Client: The target is a DUF5110 domain-containing protein from Prevotella, possibly just one domain of it: MDAYANLHIVVGKTIAVKGKASKAYFTIEPDEDDVYDKSYKVYNAHFNGVSVQYSTYAYADVLYLTINKEDYHINDYDGACDSHIKNLRHQYKKTKTGEILTLTCTKDIPLFSDNSNRRVILKKGSVLTFNVKK

My starting antibody Fv is: VH: QVQLQQPGAELVKPGASVKLSCKASGYGLSLAALHWVKQRPGRGLEWIGRIHPYKGKAAYNEKFKSKATLTVDKPSSTAYMALSSLTSADSAVYYCARIPPPPFYLRSYWGQGTTLTVSS VL: QAVVTQESALTTSPGETVTLTCRSSTGAVTTSNYVNWVQEKPDHLFTGLIGGRNQEYPGVPARFSGSLIGDKAALTITGGQTEDEAIYFCALRYSGLTVFGGGTKLTVL

Where does it sit?

Consultant: Across a strand surface including target Y40, V42, Q53, V62 and Y64, and on loops carrying E32 to V35, Y57, Y59, D114 and N115. HC and LC mark antibody heavy- and light-chain residues, numbered sequentially along each chain. All structures and outcomes here come from a prediction model, so real binding may differ.

Client: What does the first trial, HC A33->D, do?

Consultant: It is predicted to destabilize the complex severely. This CDR-H1 alanine rests against target D33, and the mutant has no reliable placement. Repulsion between neighboring carboxylates is the likely cause.

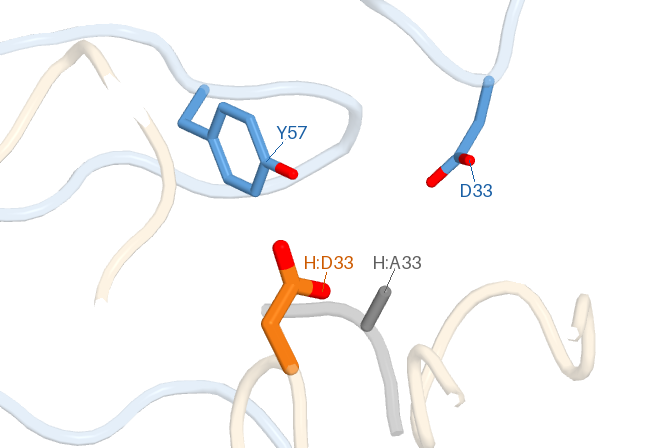
HC A33->D near target D33 and Y57, with the old side chain gray, the new one orange and target residues blue. Each close-up shows one of several predicted models, with close polar atoms joined by dashes; the text goes by what most predictions agree on, which may be fewer bonds.

Client: And HC H52->F with HC Y105->I?

Consultant: Predicted affinity falls sharply. HC H52, in CDR-H2, touches target D33 and V35, while HC Y105, in CDR-H3, lies against target Q53 and D71. Both replacements remove polar groups near acids, but without a trustworthy structure neither can be singled out.

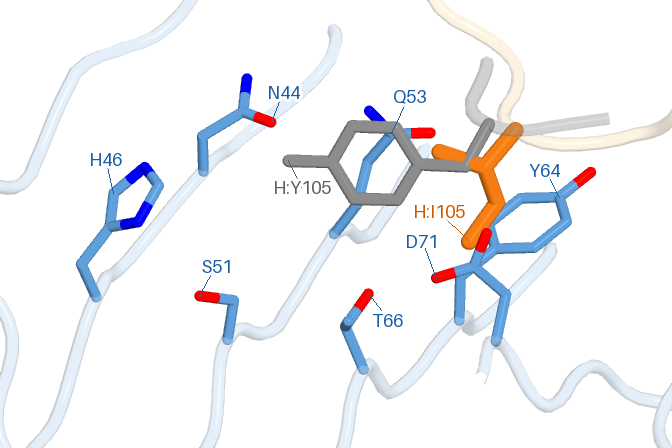
HC Y105->I among target Q53, Y64 and D71.

Client: What about HC K55->W with LC R93->N?

Consultant: The pair is predicted to be strongly deleterious, leaving the docking uncertain. HC K55 hydrogen-bonds to the backbone of target V35, and LC R93, in CDR-L3, forms salt bridges with target E32 and D33. Removing positive charge beside this acidic loop plausibly hurts, though either mutation could dominate.

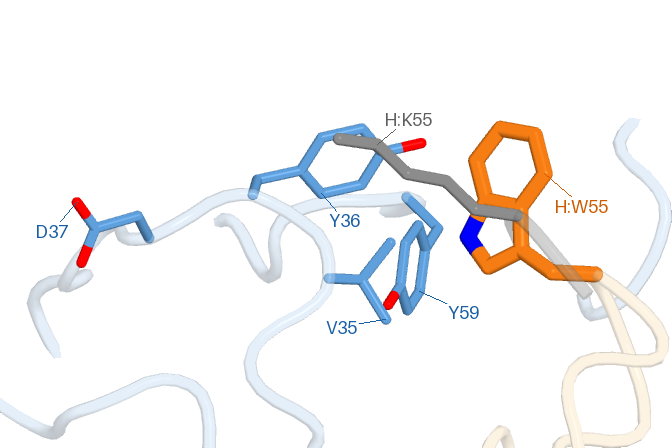
HC K55->W beside target V35, D37 and Y59.

Client: Next is HC F104->V with HC R107->S.

Consultant: Predicted affinity decreases. HC F104, in CDR-H3, nestles among target Y40, V42, S55, Y57, V62 and Y64, whereas valine makes no lasting contact. Serine keeps the arginine's hydrogen bond to target N115 and adds one from its backbone to D114. The lost ring therefore seems the likelier cause.

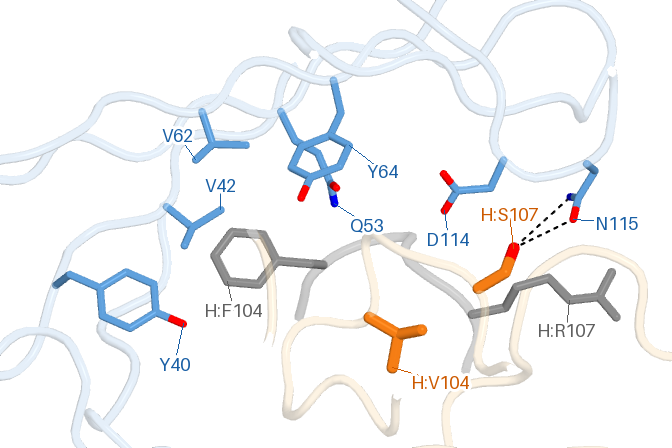
HC F104->V and HC R107->S with target V42, V62, Y64, D114 and N115.

Client: How do HC S30->G and HC F104->W fare?

Consultant: Together they are predicted to be neutral, so the baseline stays. Serine and glycine alike only graze target Y59 and C81. Tryptophan retains target V42, S55 and V62, trading Y40, Y57 and Y64 for Q53. This largely hydrophobic patch apparently accepts another large aromatic.

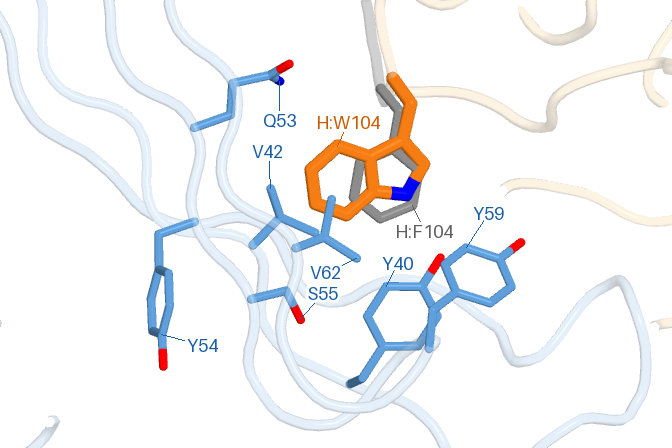
HC F104->W among target V42, Q53, S55 and V62.

Client: Suppose HC A33->D is combined with HC F104->V?

Consultant: Predicted affinity drops steeply, and no dependable arrangement emerges. The pair puts an acid by target D33 and removes the ring from the V42 and V62 patch. The aspartate was similarly damaging alone, so this says little about valine.

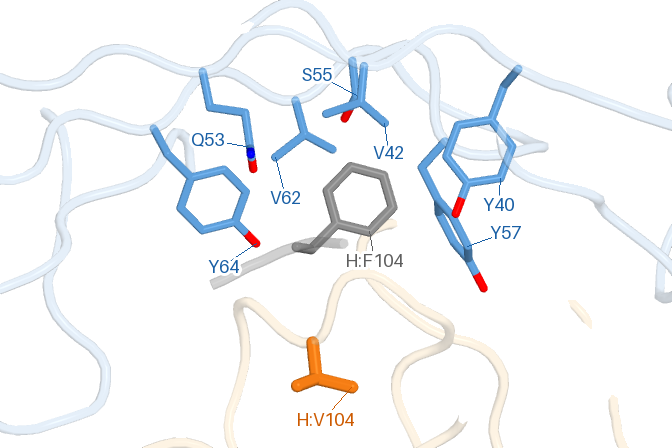
HC F104->V with target Y40, V42, V62 and Y64.

Client: What happens with HC P103->G?

Consultant: Predicted affinity rises, and this becomes the baseline. Glycine gives up proline's contacts with target E29 and V42 but keeps the backbone hydrogen bond to Q53. HC Y105 gains a hydrogen bond to target Y25 and LC P58 reaches D71, while some other contacts lapse. A more flexible CDR-H3 may settle better, although the contacts alone don't establish why.

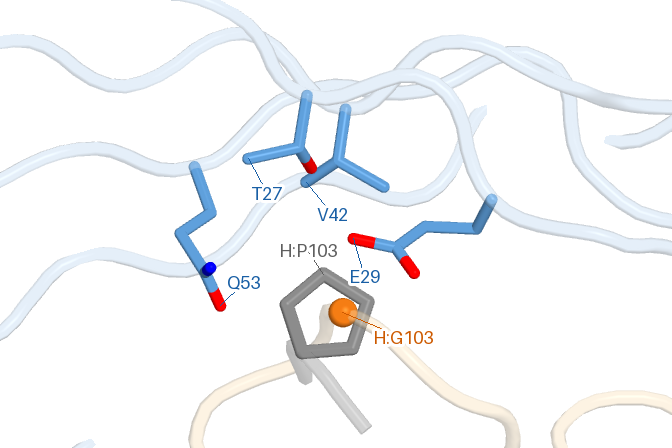
HC P103->G near target E29, V42 and Q53.

Client: On that baseline, what about HC Y109->H?

Consultant: Predicted affinity is about unchanged, so tyrosine stays. At this end of CDR-H3, histidine still leans on target D114 and hydrogen-bonds to N115. It loses the hydrogen bond to the D114 backbone, which seems dispensable.

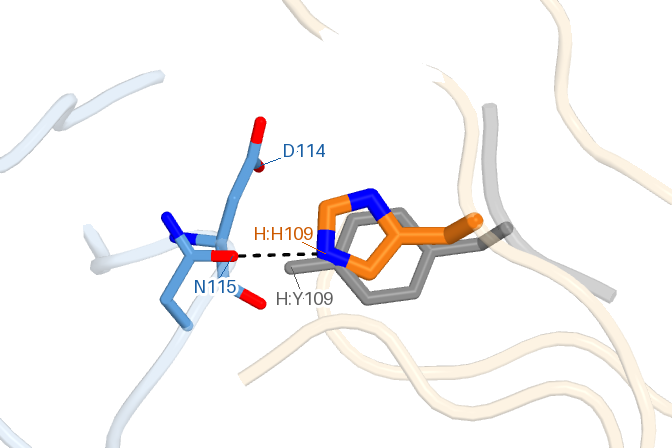
HC Y109->H beside target D114 and N115.

Client: And LC Y34->K?

Consultant: That is predicted to destabilize the complex greatly. In the baseline, this CDR-L1 tyrosine hydrogen-bonds to target E29 and sits against P30; with lysine, the antibody cannot be placed reliably. Although a positive charge looks suited to nearby acids, the ring's shape and hydroxyl may matter more.

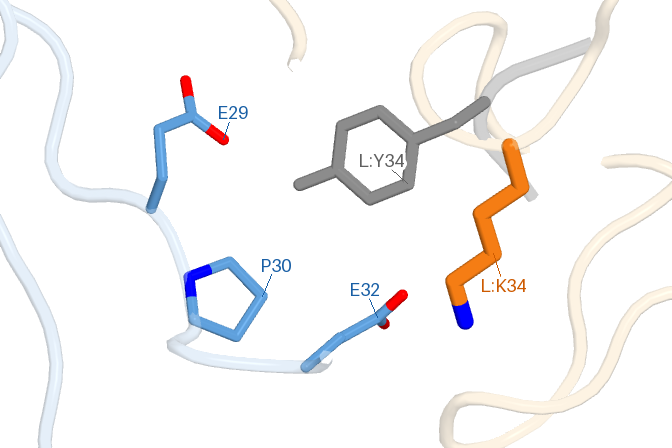
LC Y34->K laid onto the earlier design's pose, near target E29, P30 and E32.

Client: What does HC Y105->I do by itself?

Consultant: It is predicted to be neutral and is not kept. Isoleucine loses the hydrogen bond to target Y25, preserves the backbone bond and contact with Q53, and touches Y64. That casts suspicion on HC H52->F in the second trial, though the baseline has since changed.

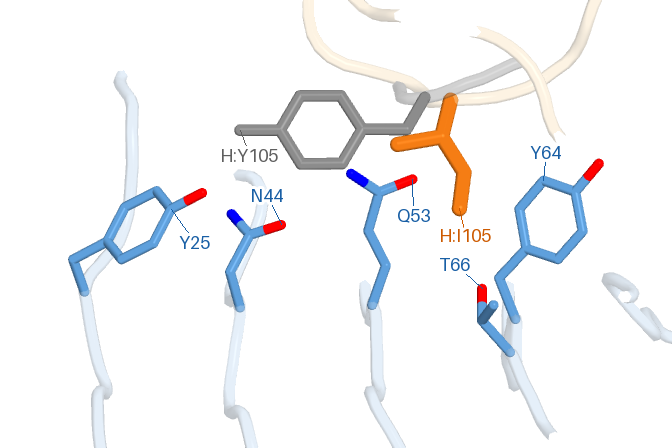
HC Y105->I among target Y25, Q53 and Y64.

Client: How about HC A32->F with HC Y105->F?

Consultant: Predicted affinity increases greatly, and both mutations join the baseline. HC A32, in CDR-H1, had no persistent contact, but phenylalanine reaches target Y57 and Y64. Nearby, HC G26 and Y27 engage target H73, while HC F104 leaves Y64. HC F105 holds target Q53 but loses the Y25 hydrogen bond. The new aromatic packing is the plausible driver, though neither mutation is tested alone.

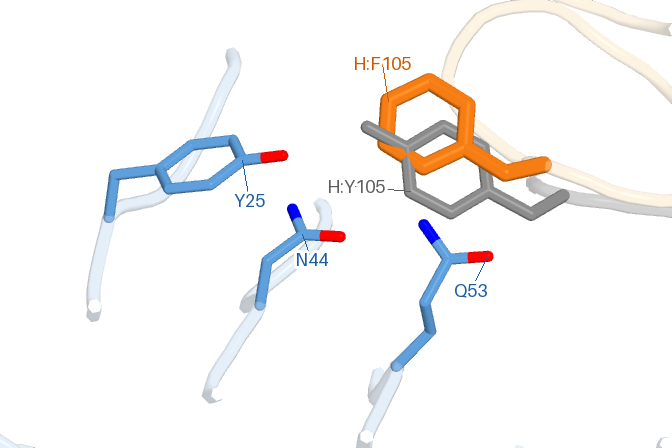
HC Y105->F with target Y25, N44 and Q53.

Client: Then HC H52->G with HC L106->F?

Consultant: This pair is predicted to be deleterious, so the baseline holds. HC H52 contacts target D33 and V35 and now hydrogen-bonds to Y57; glycine merely brushes D33. In CDR-H3, phenylalanine keeps leucine's contact with target Y64, exchanging D71 for V62 and H73, while HC G26 and Y27 lose H73. Either the missing histidine or crowding by the ring could be responsible.

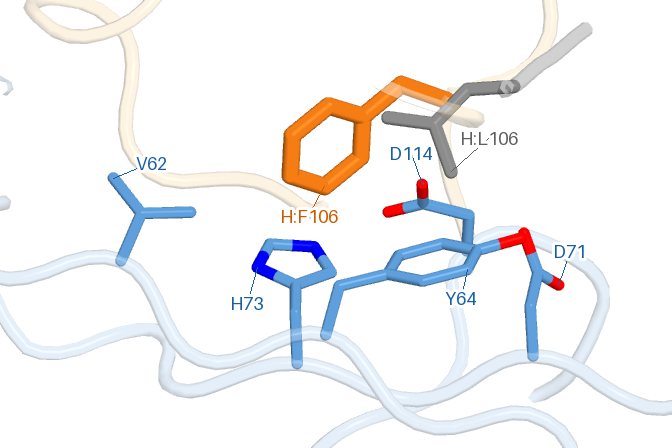
HC L106->F among target V62, Y64, D71 and H73.

Client: What follows from HC F105->S?

Consultant: Predicted affinity hardly moves, and phenylalanine stays. Serine loses the packing against target Q53 but retains the backbone hydrogen bond. Tyrosine, isoleucine and phenylalanine make that bond too, suggesting that the main chain matters most here.

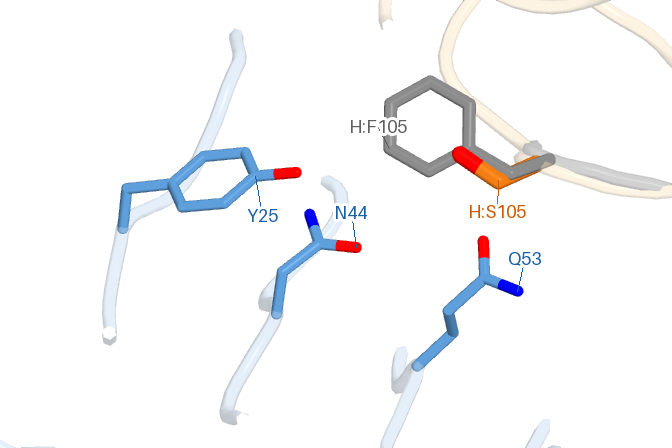
HC F105->S near target Y25, N44 and Q53.

Client: And HC A33->Q with HC R50->K?

Consultant: Predicted affinity falls. Glutamine hydrogen-bonds to target D33, which alanine now only skims. In CDR-H2, lysine keeps arginine's salt bridges to target E32 and D33 but loses its close packing against D33. The contacts don't clearly explain the decline; crowding or loss of the broad guanidinium group might.

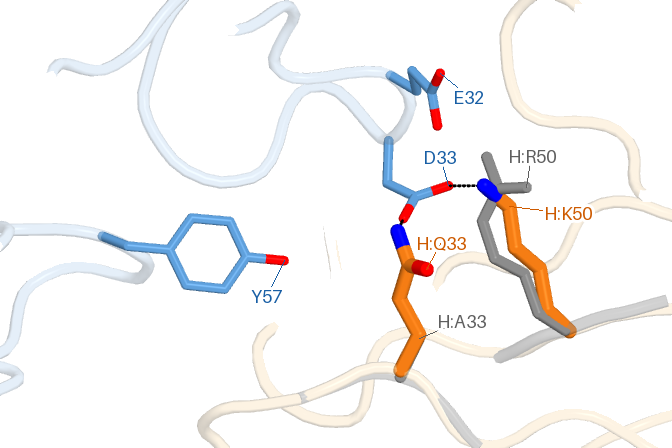
HC A33->Q and HC R50->K with target E32, D33 and Y57.

Client: Which design comes out best overall?

Consultant: The one carrying HC A32->F, P103->G and Y105->F. It has a confidently modelled interface and is predicted to stabilize the complex greatly relative to the start. Its sequence is: VH: QVQLQQPGAELVKPGASVKLSCKASGYGLSLFALHWVKQRPGRGLEWIGRIHPYKGKAAYNEKFKSKATLTVDKPSSTAYMALSSLTSADSAVYYCARIPPPGFFLRSYWGQGTTLTVSS VL: QAVVTQESALTTSPGETVTLTCRSSTGAVTTSNYVNWVQEKPDHLFTGLIGGRNQEYPGVPARFSGSLIGDKAALTITGGQTEDEAIYFCALRYSGLTVFGGGTKLTVL

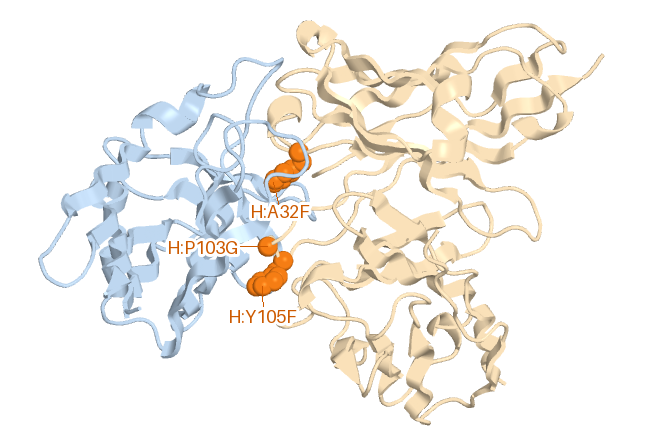
The final complex, with the target pale blue, the binder pale orange and side chains that differ from the start as orange spheres.

Client: So what does this target want from a binder?

Consultant: The predictions favor aromatics on its hydrophobic surface: HC F32 against target Y57 and Y64, and phenylalanine or tryptophan at HC 104 against target V42 and V62. They also favor glycine at HC 103 and tyrosine at LC 34, beside target E29.

Around the acidic loop at target E32 to V35, they support keeping HC R50, H52 and K55 and LC R93, although these change only in paired mutations. HC 105 seems tolerant provided its backbone meets target Q53, and HC 109 accepts tyrosine or histidine beside target D114 and N115.

They argue against aspartate at HC 33, where alanine remains the safest choice, against lysine at LC 34, and probably against shrinking HC 104.